Designing a minibinder for an Actinoplanes anti-sigma factor antagonist

Target, an anti-sigma factor antagonist from Actinoplanes: MLPAPLWSAQVAAHDHTHTVTITGELDLHGADALRLLLIAELDTGDLSTVIADLADVTFLDSAALGALIRAYQHADDTGRQFLVRNPSRPVQRILEITGVNDILNPPADIKE

Starting binder: MVSEEEFEEFLEDGKDFEAYMEFFRENLREIFRKRKRRGERKEVEEIIERFLRRYERIFERGFKLAIDQGDYETLYDLFMLFLRRAENYVERNR

This is the structural model for those sequences.
Amino acid sequence: MLPAPLWSAQVAAHDHTHTVTITGELDLHGADALRLLLIAELDTGDLSTVIADLADVTFLDSAALGALIRAYQHADDTGRQFLVRNPSRPVQRILEITGVNDILNPPADIKE
Amino acid sequence: MVSEEEFEEFLEDGKDFEAYMEFFRENLREIFRKRKRRGERKEVEEIIERFLRRYERIFERGFKLAIDQGDYETLYDLFMLFLRRAENYVERNR
């Protein structure tokens, strides 16, 4: 029996937004799977936005950061939007010191 | 446009942060070399240096994080992300 993964994800769709709620530790072992999951959601037809909800993410290393950056670049290249939301304080600090917080987690604009 | 392979070859030469910043600067210069307006070279150079000075600390932290973990793929992703931001900054200010 293989050990349980250190993280999981659940997808919820509301209108043209898919929210991927991620739980657990995101590291080198999960980075490729996370990247592929996010890109697959971004490639869903009738969609404008994917949000990665990081509220329950307890750890994020550079490989997981790379996965988020690649999802962002894919969204930007295909005319879609990718955002992260609710990072814990340690995760947000990583986003801030690498300069990507304002790109991935911009202040939310209120409904239009 | 720099490939991930070319980028990794650059880093394997034992390059430090100063060389990384010069590599970034040269790539940004190349973008605007093809878009050069008459008499504009000095203005574009000044705008590029303004961007780099503003973001130098951030670039250094990202460089050190990636190098300390041996994660050249993420460093390349950061490099390309910020190269696009720098391109936009120069376009808005020239």
């Amino acid at each position: 029996m293989l050990p349980a993964p250190l993280w999981s994800a659940q997808v919820a769709a509301h209108d043209h937004t898919h929210t991927v709620t991620i739980t657990g530790e995101l590291d080198l072992h999960g980075a490729d799977a996370l990247r592929l999951l996010l890109i697959a959601e971004l490639d869903t037809g009738d969609l404008s936005t994917v949000i990665a909800d990081l509220a329950d993410v307890t750890f994020l290393d550079s490989a997981a950061l790379g996965a988020l950056i690649r999802a962002y670049q894919h969204a930007d290249d295909t005319g879609r939007q990718f955002l992260v939301r609710n990072p814990s304080r340690p995760v947000q600090r990583i986003l801030e010191i690498t300069g990507v917080n304002d790109i991935l987690n911009p202040p939310a604009d209120i409904k239009e | 446009m720099v490939s991930e392979e070319e980028f990794e070859e650059f880093l394997e030469d034992g390059k430090d942060f100063e060389a990384y910043m010069e590599f970034f600067r040269e790539n940004l210069r190349e973008i605007f070399r093809k878009r050069k307006r008459r008499g504009e070279r000095k203005e574009v150079e000044e705008i590029i240096e303004r961007f780099l000075r503003r973001y130098e600390r951030i670039f250094e932290r990202g460089f050190k994080l990636a190098i300390d973990q041996g994660d050249y793929e993420t460093l390349y992703d950061l490099f390309m992300l910020f190269l696009r931001r720098a391109e936009n900054y120069v376009e808005r200010n020239r």

All structures and binding changes described here are computed predictions, not experimental observations.

1. What happens to predicted binding when the binder carries D71E/F82Y/R84N? Result: It stays about level, so the starting design remains the current lead. Binder Glu71, in a loop, rests against target Ser62 and Ala63 without the hydrogen bonds Asp71 makes. On helix 4, Tyr82 gains a hydrogen bond to the backbone of target Thr98, while Asn84 gives up the salt bridges to target Asp76 and Asp77. Gains and losses may cancel.

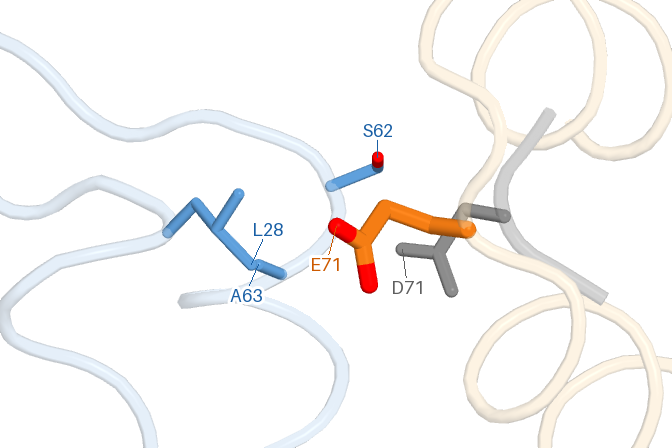
D71E beside target Leu28, Ser62 and Ala63, with the old side chain gray, the new one orange and target residues blue. These views use one predicted model apiece and draw its polar contacts as dashes; some don't hold up in repeat predictions, and the text doesn't count them.

2. Suppose R61E/L81T/R85L were present. Would the design be expected to bind more poorly? Result: Yes, far more poorly. In the current lead, Arg61 on helix 3 touches target Ile97, while Leu81 and Arg85 on helix 4 meet target Ile103, and Leu81 also reaches target Tyr72. The variant cannot be placed reliably. Losing leucine's nonpolar bulk is one plausible cause.

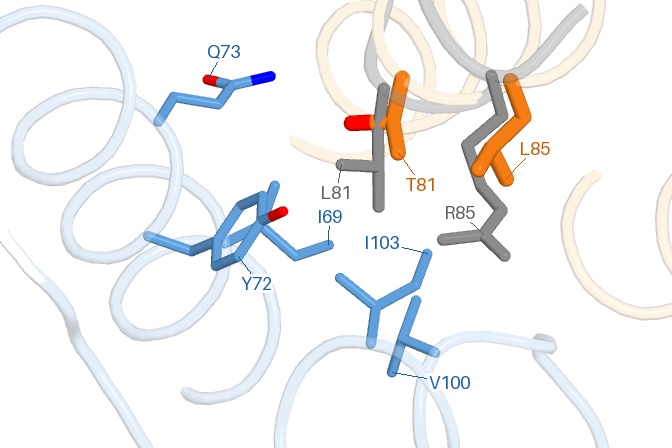
L81T and R85L, overlaid on the earlier design's pose, with target Ile69, Tyr72, Val100 and Ile103.

3. Is the Q69K/F82H/R85Q variant predicted to bind more tightly or more loosely than the current lead? Result: More loosely. The edits replace binder Gln69, which hydrogen-bonds to target Ser62 from helix 3, along with Phe82 and Arg85, which lie against target Gly99 and Ile103, respectively. The new binding geometry is uncertain, and no single edit can be blamed.

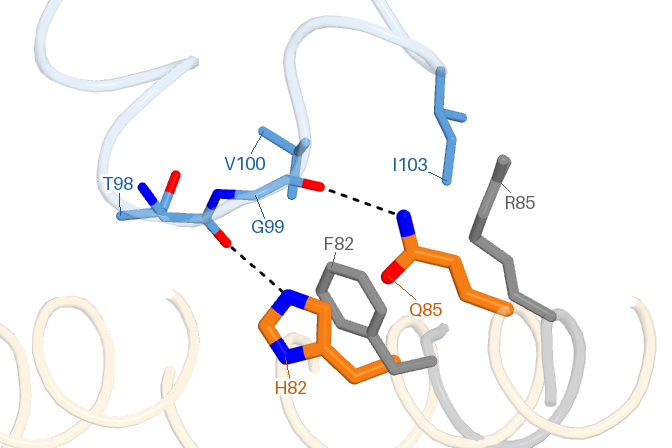
F82H and R85Q near target Thr98, Gly99, Val100 and Ile103.

4. Is M1G expected to strengthen binding? Result: No, it is probably neutral, and it is not kept. Neither methionine nor glycine at the binder's amino terminus makes lasting contact with the target.

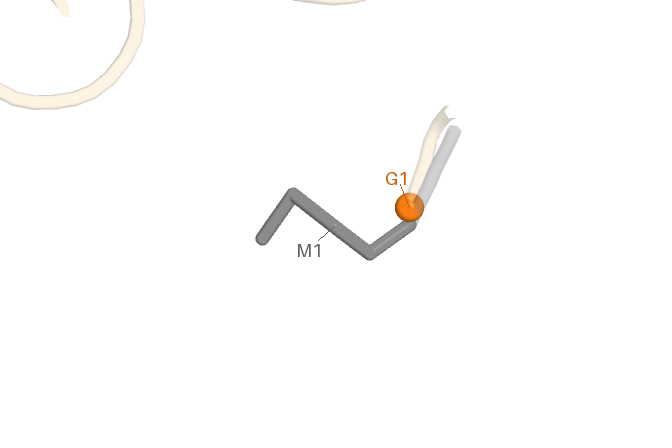
M1G, with no target residue close enough to draw.

5. What happens to modelled binding in the Q69R/E73G/T74E variant? Result: It falls sharply. In the current lead, Gln69 and Thr74 hydrogen-bond to target Ser62, Thr74 also sits against target Gly66, and Glu73 grazes target Arg70. No dependable arrangement emerges for the variant. Glutamate may fit poorly in threonine's space, and glycine may loosen helix 4.

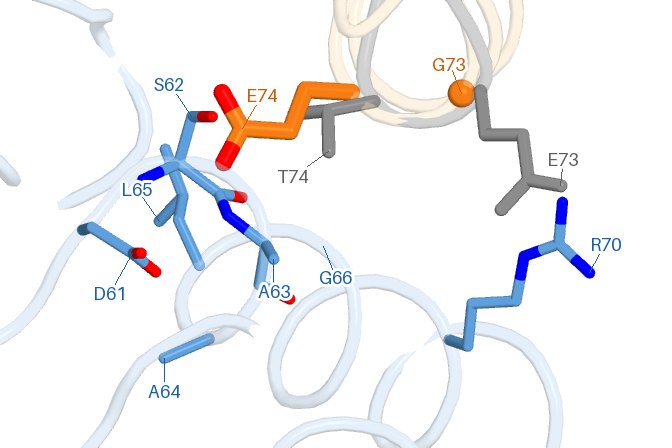
T74E and E73G, overlaid on the earlier design's pose, near target Asp61, Ser62, Gly66 and Arg70.

6. What happens to predicted binding when the binder carries L78M? Result: It deteriorates. Leu78 on binder helix 4 nestles against target Ile69, whereas Met78 only brushes target Leu65, Ile69 and Thr98. The branched leucine seems to fit this nonpolar patch better than a flexible chain does.

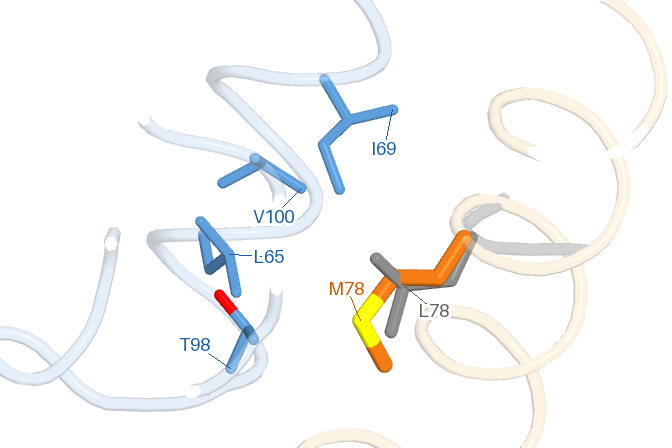
L78M among target Leu65, Ile69, Thr98 and Val100.

7. Suppose L78F were present. Would predicted binding be poorer? Result: Yes, poorer. Binder Phe78 keeps the contact with target Ile69 and adds target Leu65, Thr98 and Val100, so the contacts alone do not explain the loss. Perhaps the rigid ring, like methionine, is a poorer match in shape than leucine.

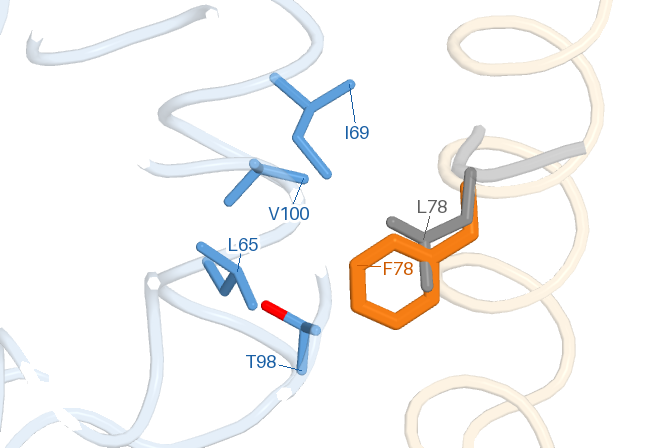
L78F among target Leu65, Ile69, Thr98 and Val100.

8. Is the D77I variant expected to bind more tightly or more loosely than the current lead? Result: Much more loosely. Asp77 on binder helix 4 lies against target Ile69 and Arg70 and forms a salt bridge with the arginine. The variant's placement is unresolved, but isoleucine offers that charged group no polar partner, which may explain the drop.

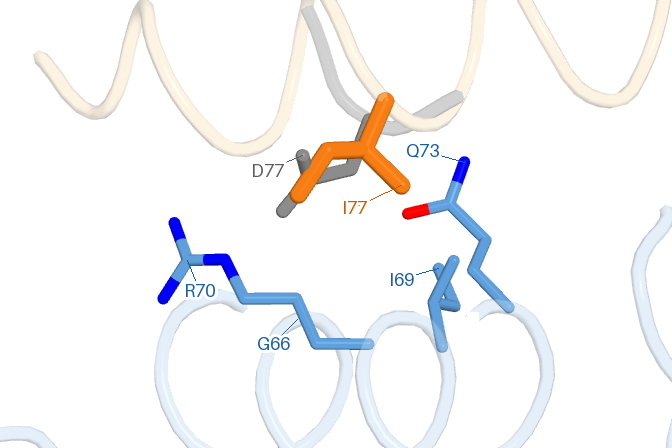
D77I near target Gly66, Ile69, Arg70 and Gln73.

9. Is L81A predicted to strengthen binding? Result: No, it weakens it greatly. Binder Leu81 presses against target Tyr72 and Ile103, and with alanine there the complex cannot be modelled with confidence. A methyl group is probably too small to cover this hydrophobic surface, a reading that also fits the loss with Thr81 in variant 2.

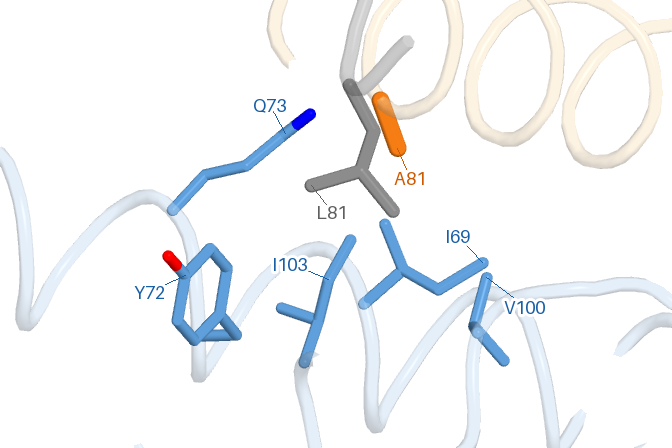
L81A facing target Ile69, Tyr72, Val100 and Ile103.

10. What happens to computed binding in the E4Q/D77W/F82L variant? Result: It goes down steeply. Glu4, on binder helix 1, and Asp77 both form salt bridges with target Arg70, and both lose their charge, while leucine replaces the ring beside target Gly99. The new contacts are uncertain. As in variant 8, a large hydrophobic residue at binder position 77 is a suspect.

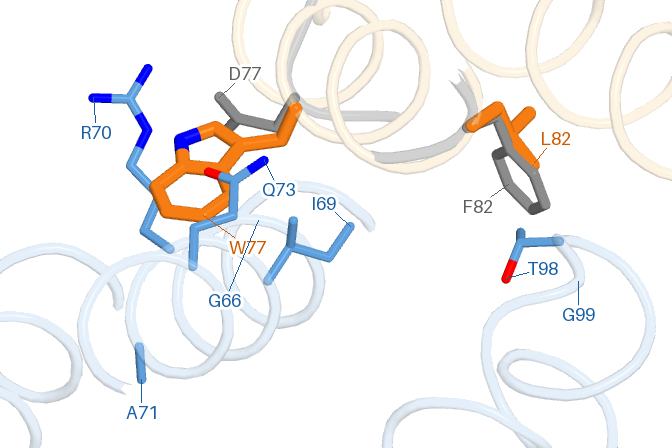
D77W and F82L, overlaid on the earlier design's pose, near target Ile69, Arg70, Thr98 and Gly99.

11. What happens to predicted binding when the binder carries I58T? Result: It improves, and this variant becomes the current lead. Ile58 on binder helix 3 leans on target Gly99, whereas Thr58 only skims target Ile97, Thr98 and Gly99. These lighter contacts offer no clear explanation, though a smaller, polar side chain may sit more easily beside the backbone there.

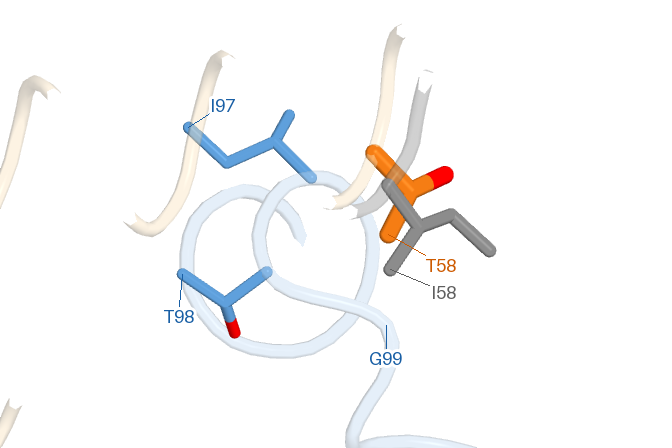
I58T beside target Ile97, Thr98 and Gly99.

12. Suppose E4Y/R61E/D77N were present. Would the design be expected to bind more poorly? Result: No, about as well, and the current lead stays. Binder Tyr4 loses a faint contact with target Arg70, Glu61 still meets target Ile97, and binder Arg85 gains a hydrogen bond to the backbone of target Gly99. Binder Asn77 stays against target Ile69 and Arg70 without the salt bridge, suggesting that small size and polarity matter more here than charge.

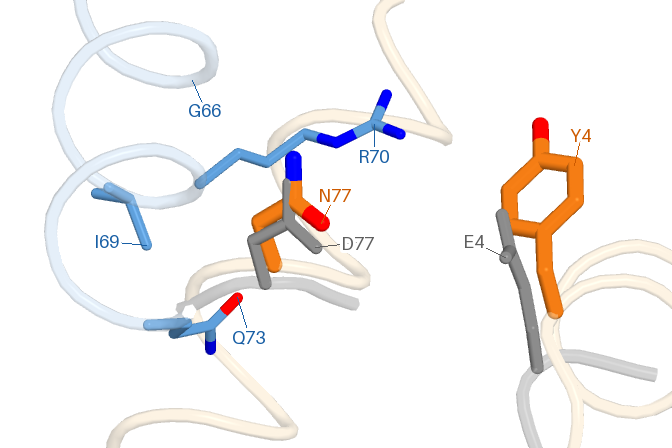
D77N and E4Y with target Gly66, Ile69, Arg70 and Gln73.

13. Is the F82H variant predicted to bind more tightly or more loosely than the current lead? Result: More tightly, so F82H is carried forward with I58T. Binder His82 keeps a ring against target Gly99 and adds a hydrogen bond to the backbone of target Thr98, a plausible source of the gain. Binder Glu4 also forms a salt bridge with target Arg70, and binder Arg85 a hydrogen bond to the backbone of target Gly99. The loss in variant 3 may therefore reflect its other edits or its different background.

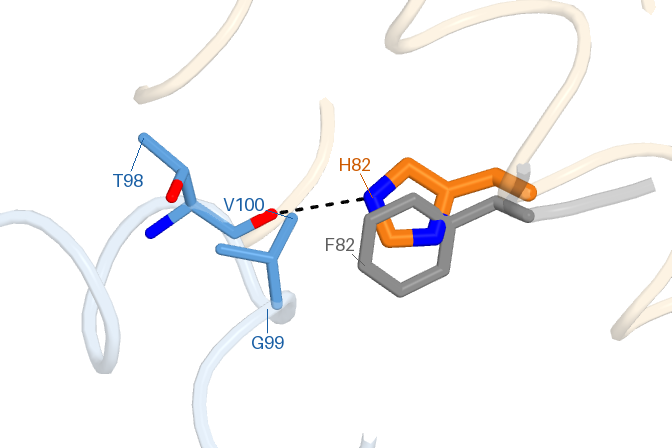
F82H beside target Thr98, Gly99 and Val100.

14. Is A66Y/R85Q/N88K expected to strengthen binding? Result: Yes, greatly, and all three edits enter the current lead. On binder helix 3, Ala66 scarcely reaches target Ser62, while Tyr66 covers both Ser62 and Thr98. On helix 4, Lys88 replaces an unengaged asparagine, hydrogen-bonding to target Tyr72 and forming a salt bridge with target Asp76. Binder Gln85 stays on target Ile103 but gives up arginine's bonds to target Gly99 and Asp102. Elsewhere, binder Leu78, Met80 and His82 gain contacts, while Arg61, Gln69 and Asp71 lose some. The added ring and charge pair may drive the gain, but neither is tested alone.

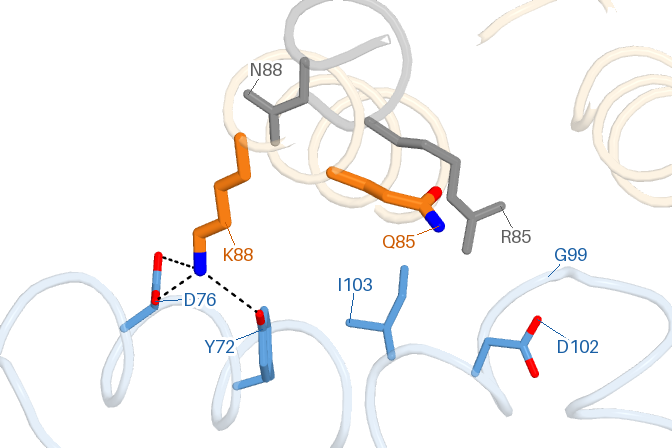
R85Q and N88K near target Tyr72, Asp76, Gly99, Asp102 and Ile103.

15. What happens to modelled binding in the L78M/R84E/Q85L variant? Result: It drops a long way. Binder Arg84 pairs with target Asp76 and Asp77, whereas Glu84 brings a negative charge close to Asp76, though it hydrogen-bonds to target Tyr72. Binder Met78 loosens the contact with target Ile69 and Thr98, and Leu85 still meets target Ile103. Repulsion probably adds to the methionine penalty of variant 6, outweighing new polar contacts elsewhere.

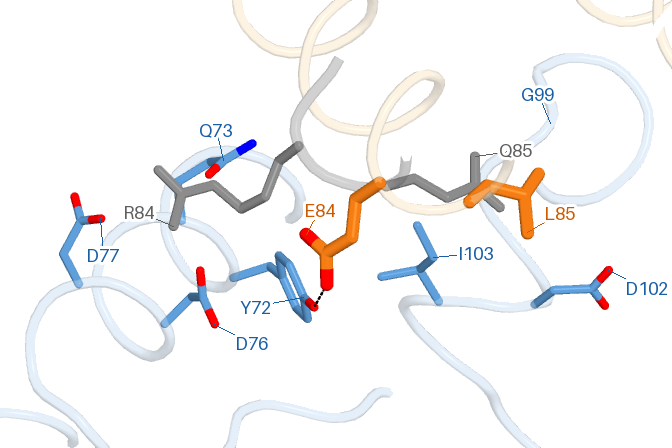
R84E and Q85L near target Tyr72, Asp76, Asp77 and Ile103.

16. What happens to predicted binding when the binder carries Y66M/R84N/K88M? Result: It deteriorates. Binder Met66 touches target Ser62 but no longer Thr98. Binder Asn84 and Met88 disengage, removing salt bridges to target Asp76 and Asp77 and hydrogen bonds to target Tyr72 and Gln73. These losses probably outweigh small gains along helix 3, although R84N also appears in the neutral variant 1, so its share is unclear.

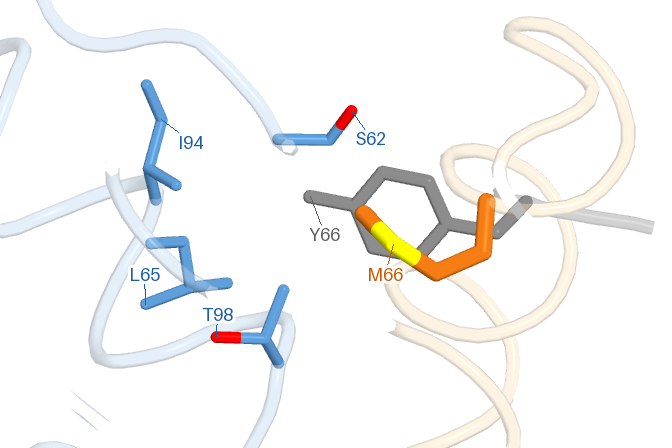
Y66M near target Ser62, Leu65, Ile94 and Thr98.

17. Suppose E4R were present. Would predicted binding be poorer? Result: No, about as good as before, and the edit is not kept. Binder Arg4 loses the salt bridge to target Arg70, while binder Arg84 gains a hydrogen bond to the backbone of target Gln73. The bridge from helix 1 appears dispensable.

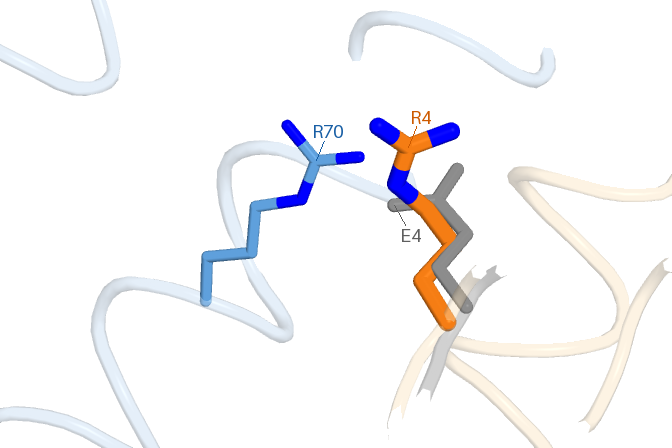
E4R with target Arg70.

The best design overall is variant 14, which carries I58T/A66Y/F82H/R85Q/N88K and is predicted to bind far better than the start, through a confidently modelled interface.

Final binder: MVSEEEFEEFLEDGKDFEAYMEFFRENLREIFRKRKRRGERKEVEEIIERFLRRYERTFERGFKLYIDQGDYETLYDLFMLHLRQAEKYVERNR

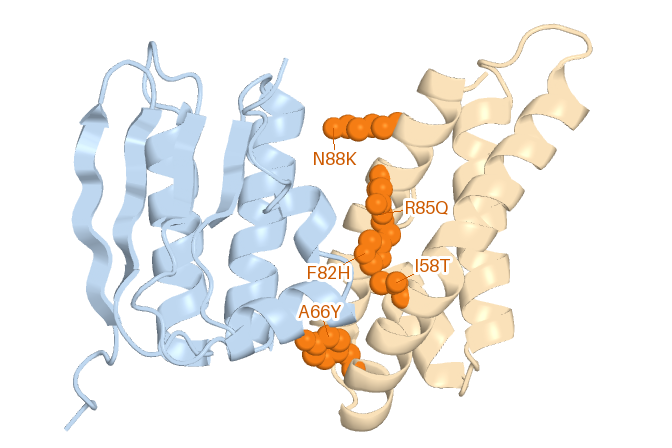
The whole final complex, with the target pale blue, the binder pale orange and side chains that differ from the start as orange spheres.

The predictions favor a binder whose helix 4 carries the interface, with Leu78 against target Ile69 and Thr98, and Leu81 against target Ile69, Tyr72, Val100 and Ile103. Around these leucines, they favor a small polar residue at binder position 77 facing target Arg70, and histidine at 82 to hydrogen-bond with the backbone of target Thr98 and Gly99. On helix 3, threonine is preferred to isoleucine at 58. Combined edits suggest, less firmly, positive side chains at binder positions 84 and 88 near the target's acidic Asp76 and Asp77, and binder Tyr66 and Thr74 beside target Ser62. The predictions argue against shrinking binder Leu81, replacing Leu78 with methionine or phenylalanine, putting hydrophobic bulk at 77 and, probably, placing a negative charge at 84.